Researcher: The target is an NADPH-dependent FMN reductase-like domain-containing protein from Eubacteriales.

Target sequence: MRGGYMVTIIADEGKNQIGMELYQGLISKEVKTEYILLDNVEVKPCVSCGGCTYKTYGKCTVRDDGDFIYPKILRSNVLIFVSPITFGSYSFKIKRVFDKIGLIMDRHYFVENKEIVKGGKLGSKFKFFAIGDKENCIEEEIIAFQNLFHENLIITRGIGKAYIADKTLSEEMRNQIIEEVRSV

Starting binder: MLSEEDEELLEQVREALSWLSSGNRRTLPQVRVIFARYLEEIKETGNEELVERLIQFYEDYIVRRRQ

Backbone model:
Amino acid sequence: MRGGYMVTIIADEGKNQIGMELYQGLISKEVKTEYILLDNVEVKPCVSCGGCTYKTYGKCTVRDDGDFIYPKILRSNVLIFVSPITFGSYSFKIKRVFDKIGLIMDRHYFVENKEIVKGGKLGSKFKFFAIGDKENCIEEEIIAFQNLFHENLIITRGIGKAYIADKTLSEEMRNQIIEEVRSV
Amino acid sequence: MLSEEDEELLEQVREALSWLSSGNRRTLPQVRVIFARYLEEIKETGNEELVERLIQFYEDYIVRRRQ
């Protein structure tokens, strides 16, 4: 991972393979990309205990597969969530990943050369995107999802946007996302 | 009796309601419409226990958390 540009895709998906389609598109453009399907891992809910700040600095006190996920996110330039839009929100599996994002932010909230480092070792803002699958939702859920992601960008100081897909990535949307991911 | 699938749905709704209700006033009108849609769909299944659990979640996260 060192010395390279890297994307991490975290997907909660099944028959609609939006994240895999994006992964294949990025790989075909020789973008170094990790694809993590949440069906294959366990991330337990955040219990708001504070232990990651005061006891196991940079690690959750609740042991789960986050130990392997968050280091990959930390080393990446770009984070992409792929989730169905569920009740106007992420799926619960994606939400659990985001709820523990403080693990990454705790590592980046140290002082280096009299500056607070955030969003990565390079000192640049964190690129963060979401793709919401609208297959089974109403317009109000799409609006809620977009508002949710906007708040997530504010919290992480991320640069990015939410895309709304319907079962698949259109060629046009895939190309747009790849261009946003590759732009510095 | 709630199936494993129904319990997963309740978990999804509970987490979404918790997030969407956490002071984000831009989202509140959408939450009411979204909940009404889901409640209507679930009522049509005849699963009264699931309906009661959904109404309780709404009261806990939307009604009681607002003044």

Modeller: All structures and effects on binding here are computed rather than measured, so they may be mistaken.

Researcher: What does Arg37→Lys do in the binder's second helix?

Modeller: It is predicted to be tolerated, with essentially no change. The substitution keeps the positive charge, but neither version can be placed reliably on the target, so there are no contacts to compare. The starting binder remains the running best.

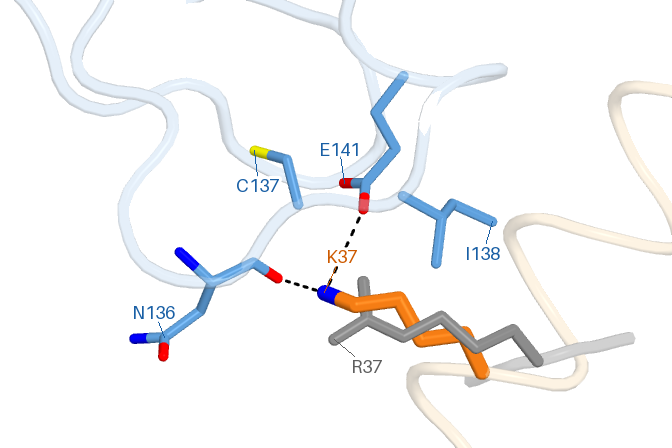
Binder Arg37→Lys, with the old side chain gray, the new one orange, and target Asn136, Cys137, Ile138 and Glu141 blue. The close-ups each come from a single predicted structure, whose polar contacts are dashed; the text counts only contacts that most of the models share.

Researcher: What about Thr27→Val with Gln30→Lys, in the binder's loop?

Modeller: The predicted effect is negative. One substitution trades a hydroxyl for a methyl and the other adds a positive charge. With no dependable model of the complex, I cannot say which matters.

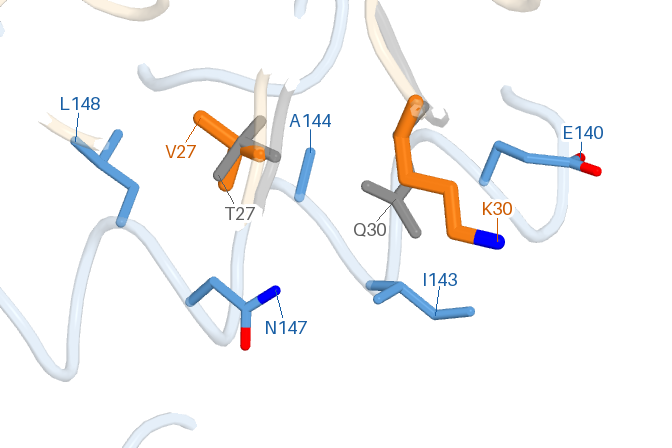
Binder Thr27→Val and Gln30→Lys, with target Glu140, Ile143, Ala144, Asn147 and Leu148.

Researcher: And Tyr38→Phe in the second helix?

Modeller: That is computed to be unfavorable. Only the ring's hydroxyl is removed, which suggests it is useful, although the binder's placement is too uncertain to identify a partner for it.

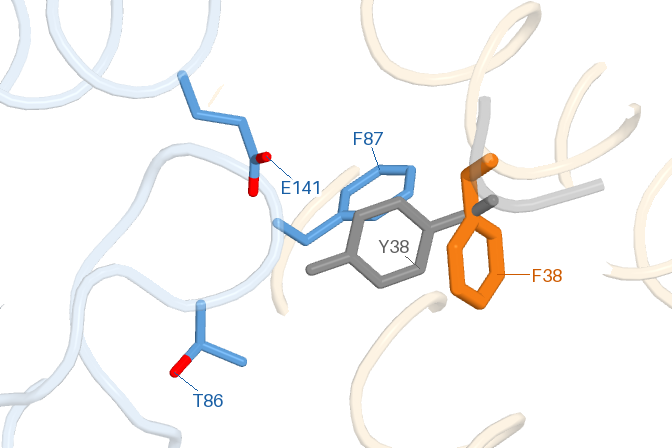
Binder Tyr38→Phe, with target Thr86, Phe87 and Glu141.

Researcher: Suppose the loop takes Gln30→Phe and the second helix takes Val33→Tyr.

Modeller: This mutant is predicted to be damaging. Both substitutions add aromatic bulk, yet the binder still has no well-defined position on the target, so contacts offer no explanation.

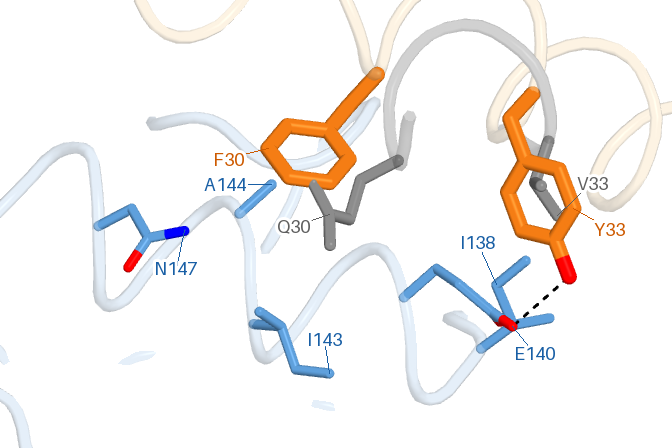
Binder Gln30→Phe and Val33→Tyr, with target Ile138, Glu140, Ile143, Ala144 and Asn147.

Researcher: How does Leu17→Ile in the first helix fare alongside Arg26→Gln in the loop?

Modeller: The pair is computed to be unfavorable. Isoleucine branches close to the backbone and generally suits helices less well than leucine, while glutamine removes a positive charge. Either could contribute, and the binding geometry remains unresolved.

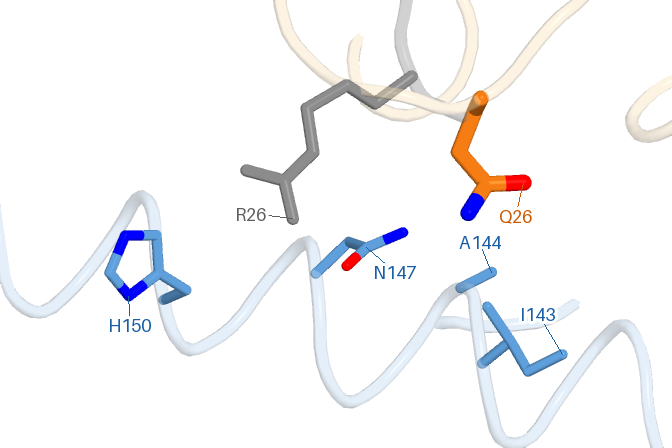
Binder Arg26→Gln, with target Ile143, Ala144, Asn147 and His150.

Researcher: What happens with Glu11→Lys in the first helix?

Modeller: Its predicted effect is negative, so the starting binder is still the running best. The charge reversal suggests that an acid suits this position better, but neither version gives trustworthy contacts.

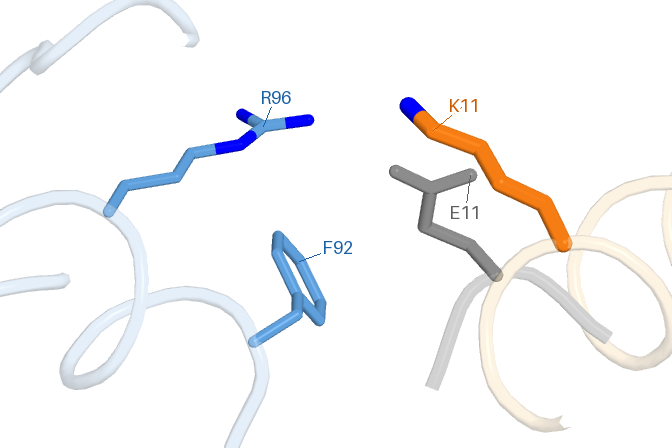
Binder Glu11→Lys, with target Phe92 and Arg96.

Researcher: And next door, Gln12→Ser?

Modeller: That is predicted to be strongly advantageous, and the mutant becomes the running best. The binder now takes a well-defined position. Its Ser12 rests against target Thr86 and Ser91 and hydrogen-bonds to the backbone of target Phe92. A short polar side chain probably lets the helix approach this target loop closely, where glutamine may be too long.

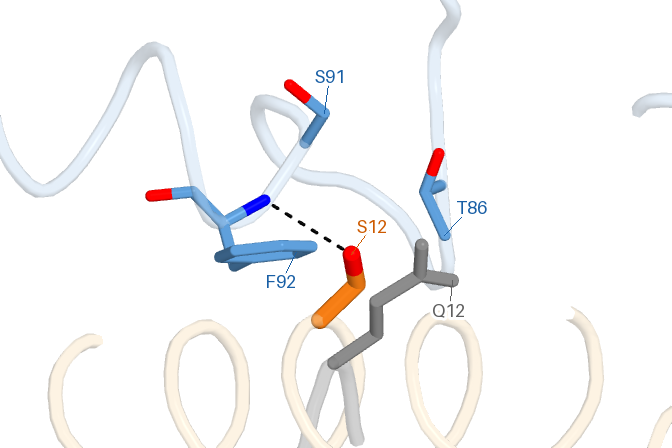
Binder Gln12→Ser, with target Thr86, Ser91 and Phe92.

Researcher: With Ser12 carried forward, what does Glu8→Asp do in the same helix?

Modeller: The computed effect is about neutral, and the running best keeps Glu8. Either acid lies against target Phe92, so the shorter reach seems sufficient. Binder Gln30 loses its contact with target Glu140, with no evident net cost.

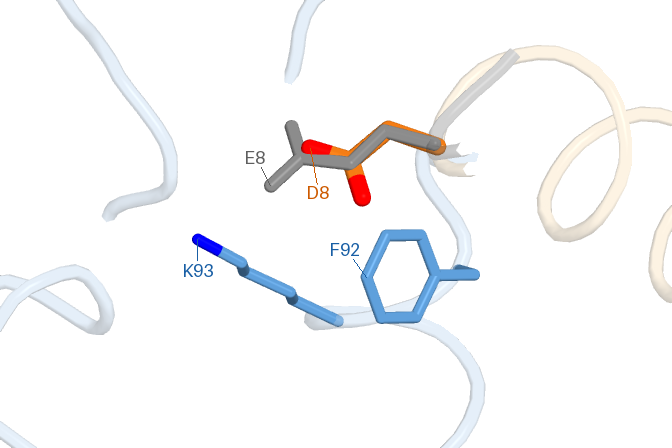
Binder Glu8→Asp, with target Phe92 and Lys93.

Researcher: What about Glu15→Gln in the first helix, together with Arg26→Gln?

Modeller: The combination is predicted to be damaging. Binder Glu15 forms salt bridges with target Lys95 and Arg96. Glutamine keeps the packing against target Phe92 and Lys95 but loses both bridges, which may outweigh relief from the nearby negative charge of target Asp99. Binder Trp19 also loses touch with target Asn147. Binder position 26 has no lasting target contact in either form, but its share cannot be separated out.

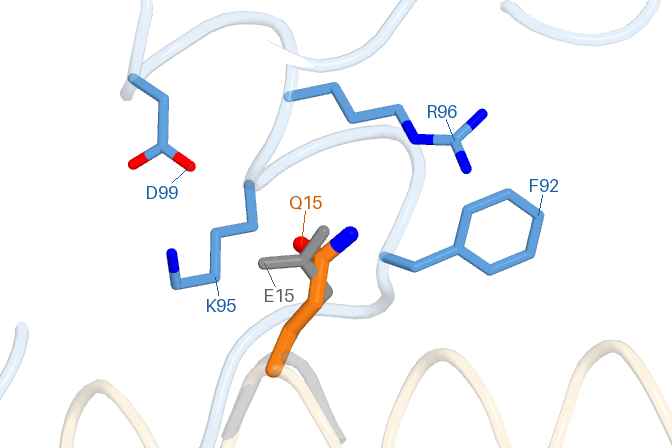
Binder Glu15→Gln, with target Phe92, Lys95, Arg96 and Asp99.

Researcher: And Leu20→Lys in the first helix, combined with Tyr38→Phe?

Modeller: The predicted effect is strongly negative. Binder Leu20 grazes target Phe87, whereas lysine brushes target Cys46 and Ser48. Binder Phe38 still meets target Phe87, but lacks tyrosine's hydrogen bonds to that residue's backbone and to target Glu141, along with the packing against Glu141.

The whole binder shifts, its Trp19 leaving target Asn147 and Leu148 and its Arg26 reaching target Ala144. The missing hydroxyl plausibly contributes, since Tyr38→Phe alone is unfavorable in the starting binder, but the lysine may cost something too.

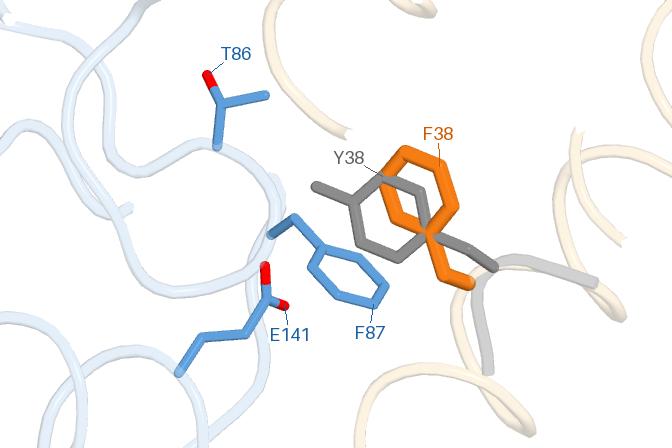
Binder Tyr38→Phe, with target Thr86, Phe87 and Glu141.

Researcher: What does Phe35→Leu do in the second helix?

Modeller: It is computed to be unfavorable. Both side chains sit against target Phe87, so the contacts alone do not explain it. The larger aromatic ring may fit that neighbor better, or better support the binder's own core.

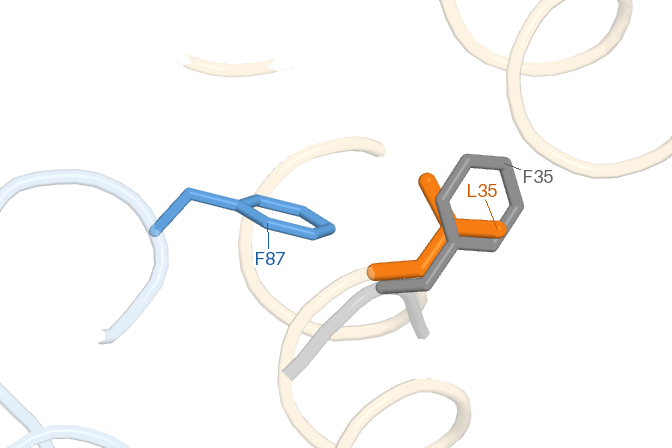
Binder Phe35→Leu, with target Phe87.

Researcher: How about Ser12→Met in the first helix?

Modeller: That is predicted to be severely damaging, and Ser12 stays. Serine's fit against target Thr86 and Ser91 and its hydrogen bond to the Phe92 backbone give way to an uncertain placement of the whole binder. Methionine, like glutamine, is longer and has no hydroxyl, which supports the idea of a tight, polar site.

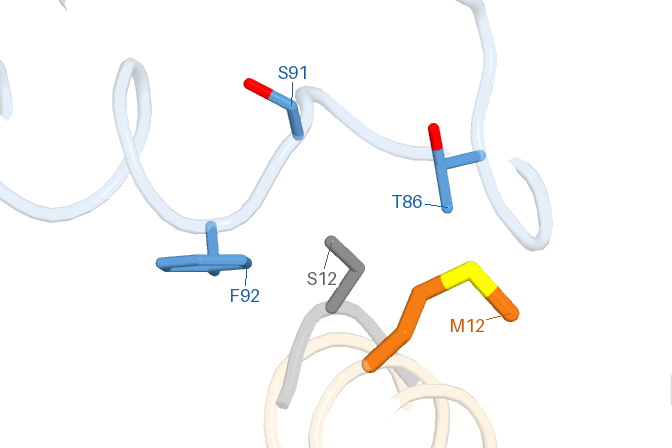
Binder Ser12→Met, with target Thr86, Ser91 and Phe92.

Researcher: And Leu20→Tyr on its own?

Modeller: It is computed to be highly favorable, making this mutant the running best. Leucine's glancing contact with target Phe87 is replaced by a hydrogen bond to the backbone of target Gly88. The rigid ring probably holds its hydroxyl within reach of that loop, something neither leucine nor lysine can offer.

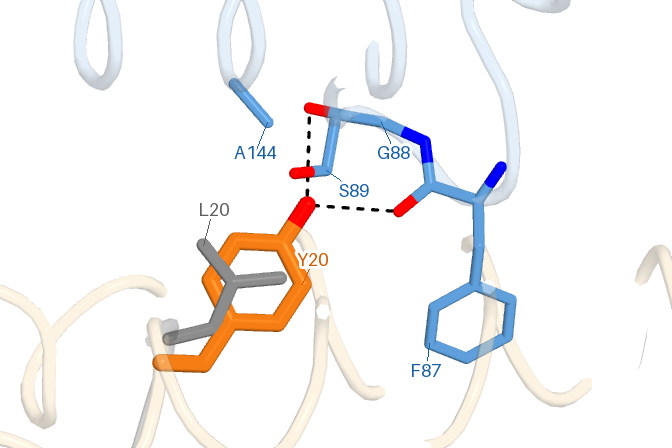
Binder Leu20→Tyr, with target Phe87, Gly88, Ser89 and Ala144.

Researcher: With Ser12 and Tyr20 in the binder, what follows from Glu15→Arg plus Phe35→Ala?

Modeller: A large negative effect is predicted. Binder Arg15 still lies against target Phe92 and Lys95, but trades the salt bridge with Lys95 for one with target Asp99 and brings positive charge near target Arg96. Binder Ala35 still touches target Phe87, though alanine offers much less hydrophobic surface. Both substitutions could hurt, and neither is carried forward.

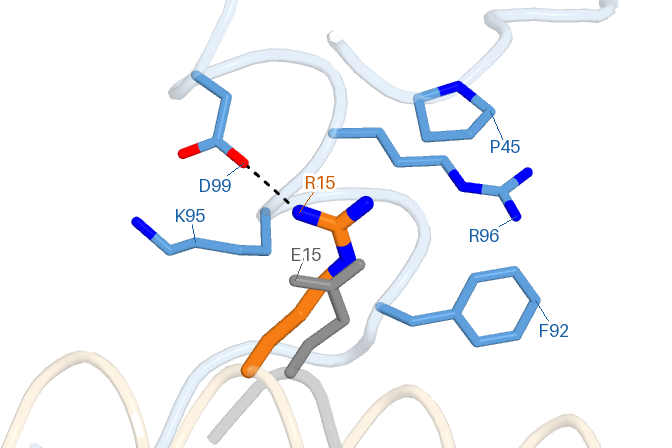
Binder Glu15→Arg, with target Pro45, Phe92, Lys95, Arg96 and Asp99.

Researcher: What about Arg25→Lys in the loop, together with Arg37→Lys?

Modeller: The predicted effect is positive, and both join the running best. The contacts do not show why. Binder position 25 has no persistent target partner before or after. At binder position 37, either residue hydrogen-bonds to the backbone of target Asn136, rests against Ile138 and forms a salt bridge with Glu141. Arg37→Lys alone is neutral in the starting binder, but that different background cannot settle the credit here.

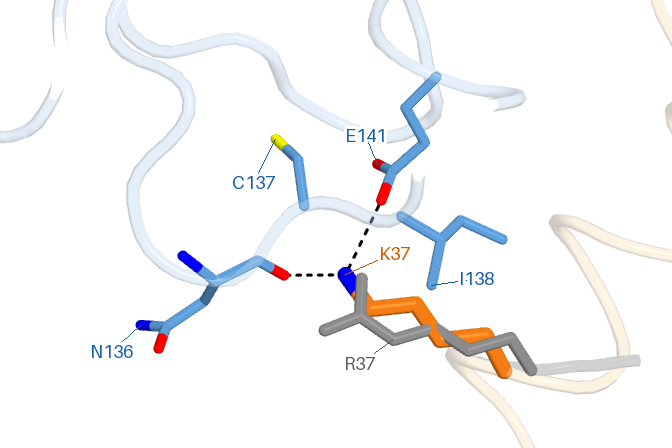
Binder Arg37→Lys, with target Asn136, Cys137, Ile138 and Glu141.

Researcher: Which design is best overall?

Modeller: The one carrying Gln12→Ser, Leu20→Tyr, Arg25→Lys and Arg37→Lys. It is computed to be far more favorable than the start, with a confidently modelled interface.

Its sequence is: MLSEEDEELLESVREALSWYSSGNKRTLPQVRVIFAKYLEEIKETGNEELVERLIQFYEDYIVRRRQ

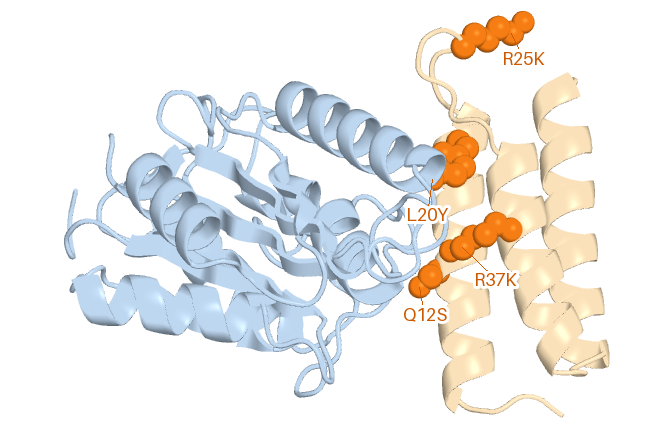
The whole final complex, with the target pale blue, the binder pale orange, and side chains that differ from the start as orange spheres.

Researcher: So what does this target want from a binder?

Modeller: The predictions favor hydroxyl groups that reach the target's backbone between Phe87 and Phe92, on side chains sized for each spot. That means a small serine at binder position 12 and tyrosines at 20 and 38. In the final model, binder Tyr20 hydrogen-bonds to the backbones of both Phe87 and Gly88, while binder Tyr38 links the Phe87 backbone with target Glu141.

They also favor a hydrophobic surround for target Phe87, supplied by binder Val13, Ala16, Leu17, Ile34, Phe35 and those two tyrosines. Binder Trp19 extends the interface to target Leu148 and Glu151, Pro29 meets target Ala144, and Gln30 and Val33 lie against target Glu140.

Complementary charges complete the modelled interface. Binder Glu11 and Glu15 rest on target Phe92 and pair with target Arg96 and Lys95 respectively, while a basic residue at binder position 37 pairs with target Glu141.

On the binder, the predictions argue against long side chains at 12, charge reversal at 11, a smaller residue at 35 and loss of the hydroxyl at 38. Removing the acid at 15 or putting lysine at 20 also looks unfavorable, though that evidence comes only from paired substitutions.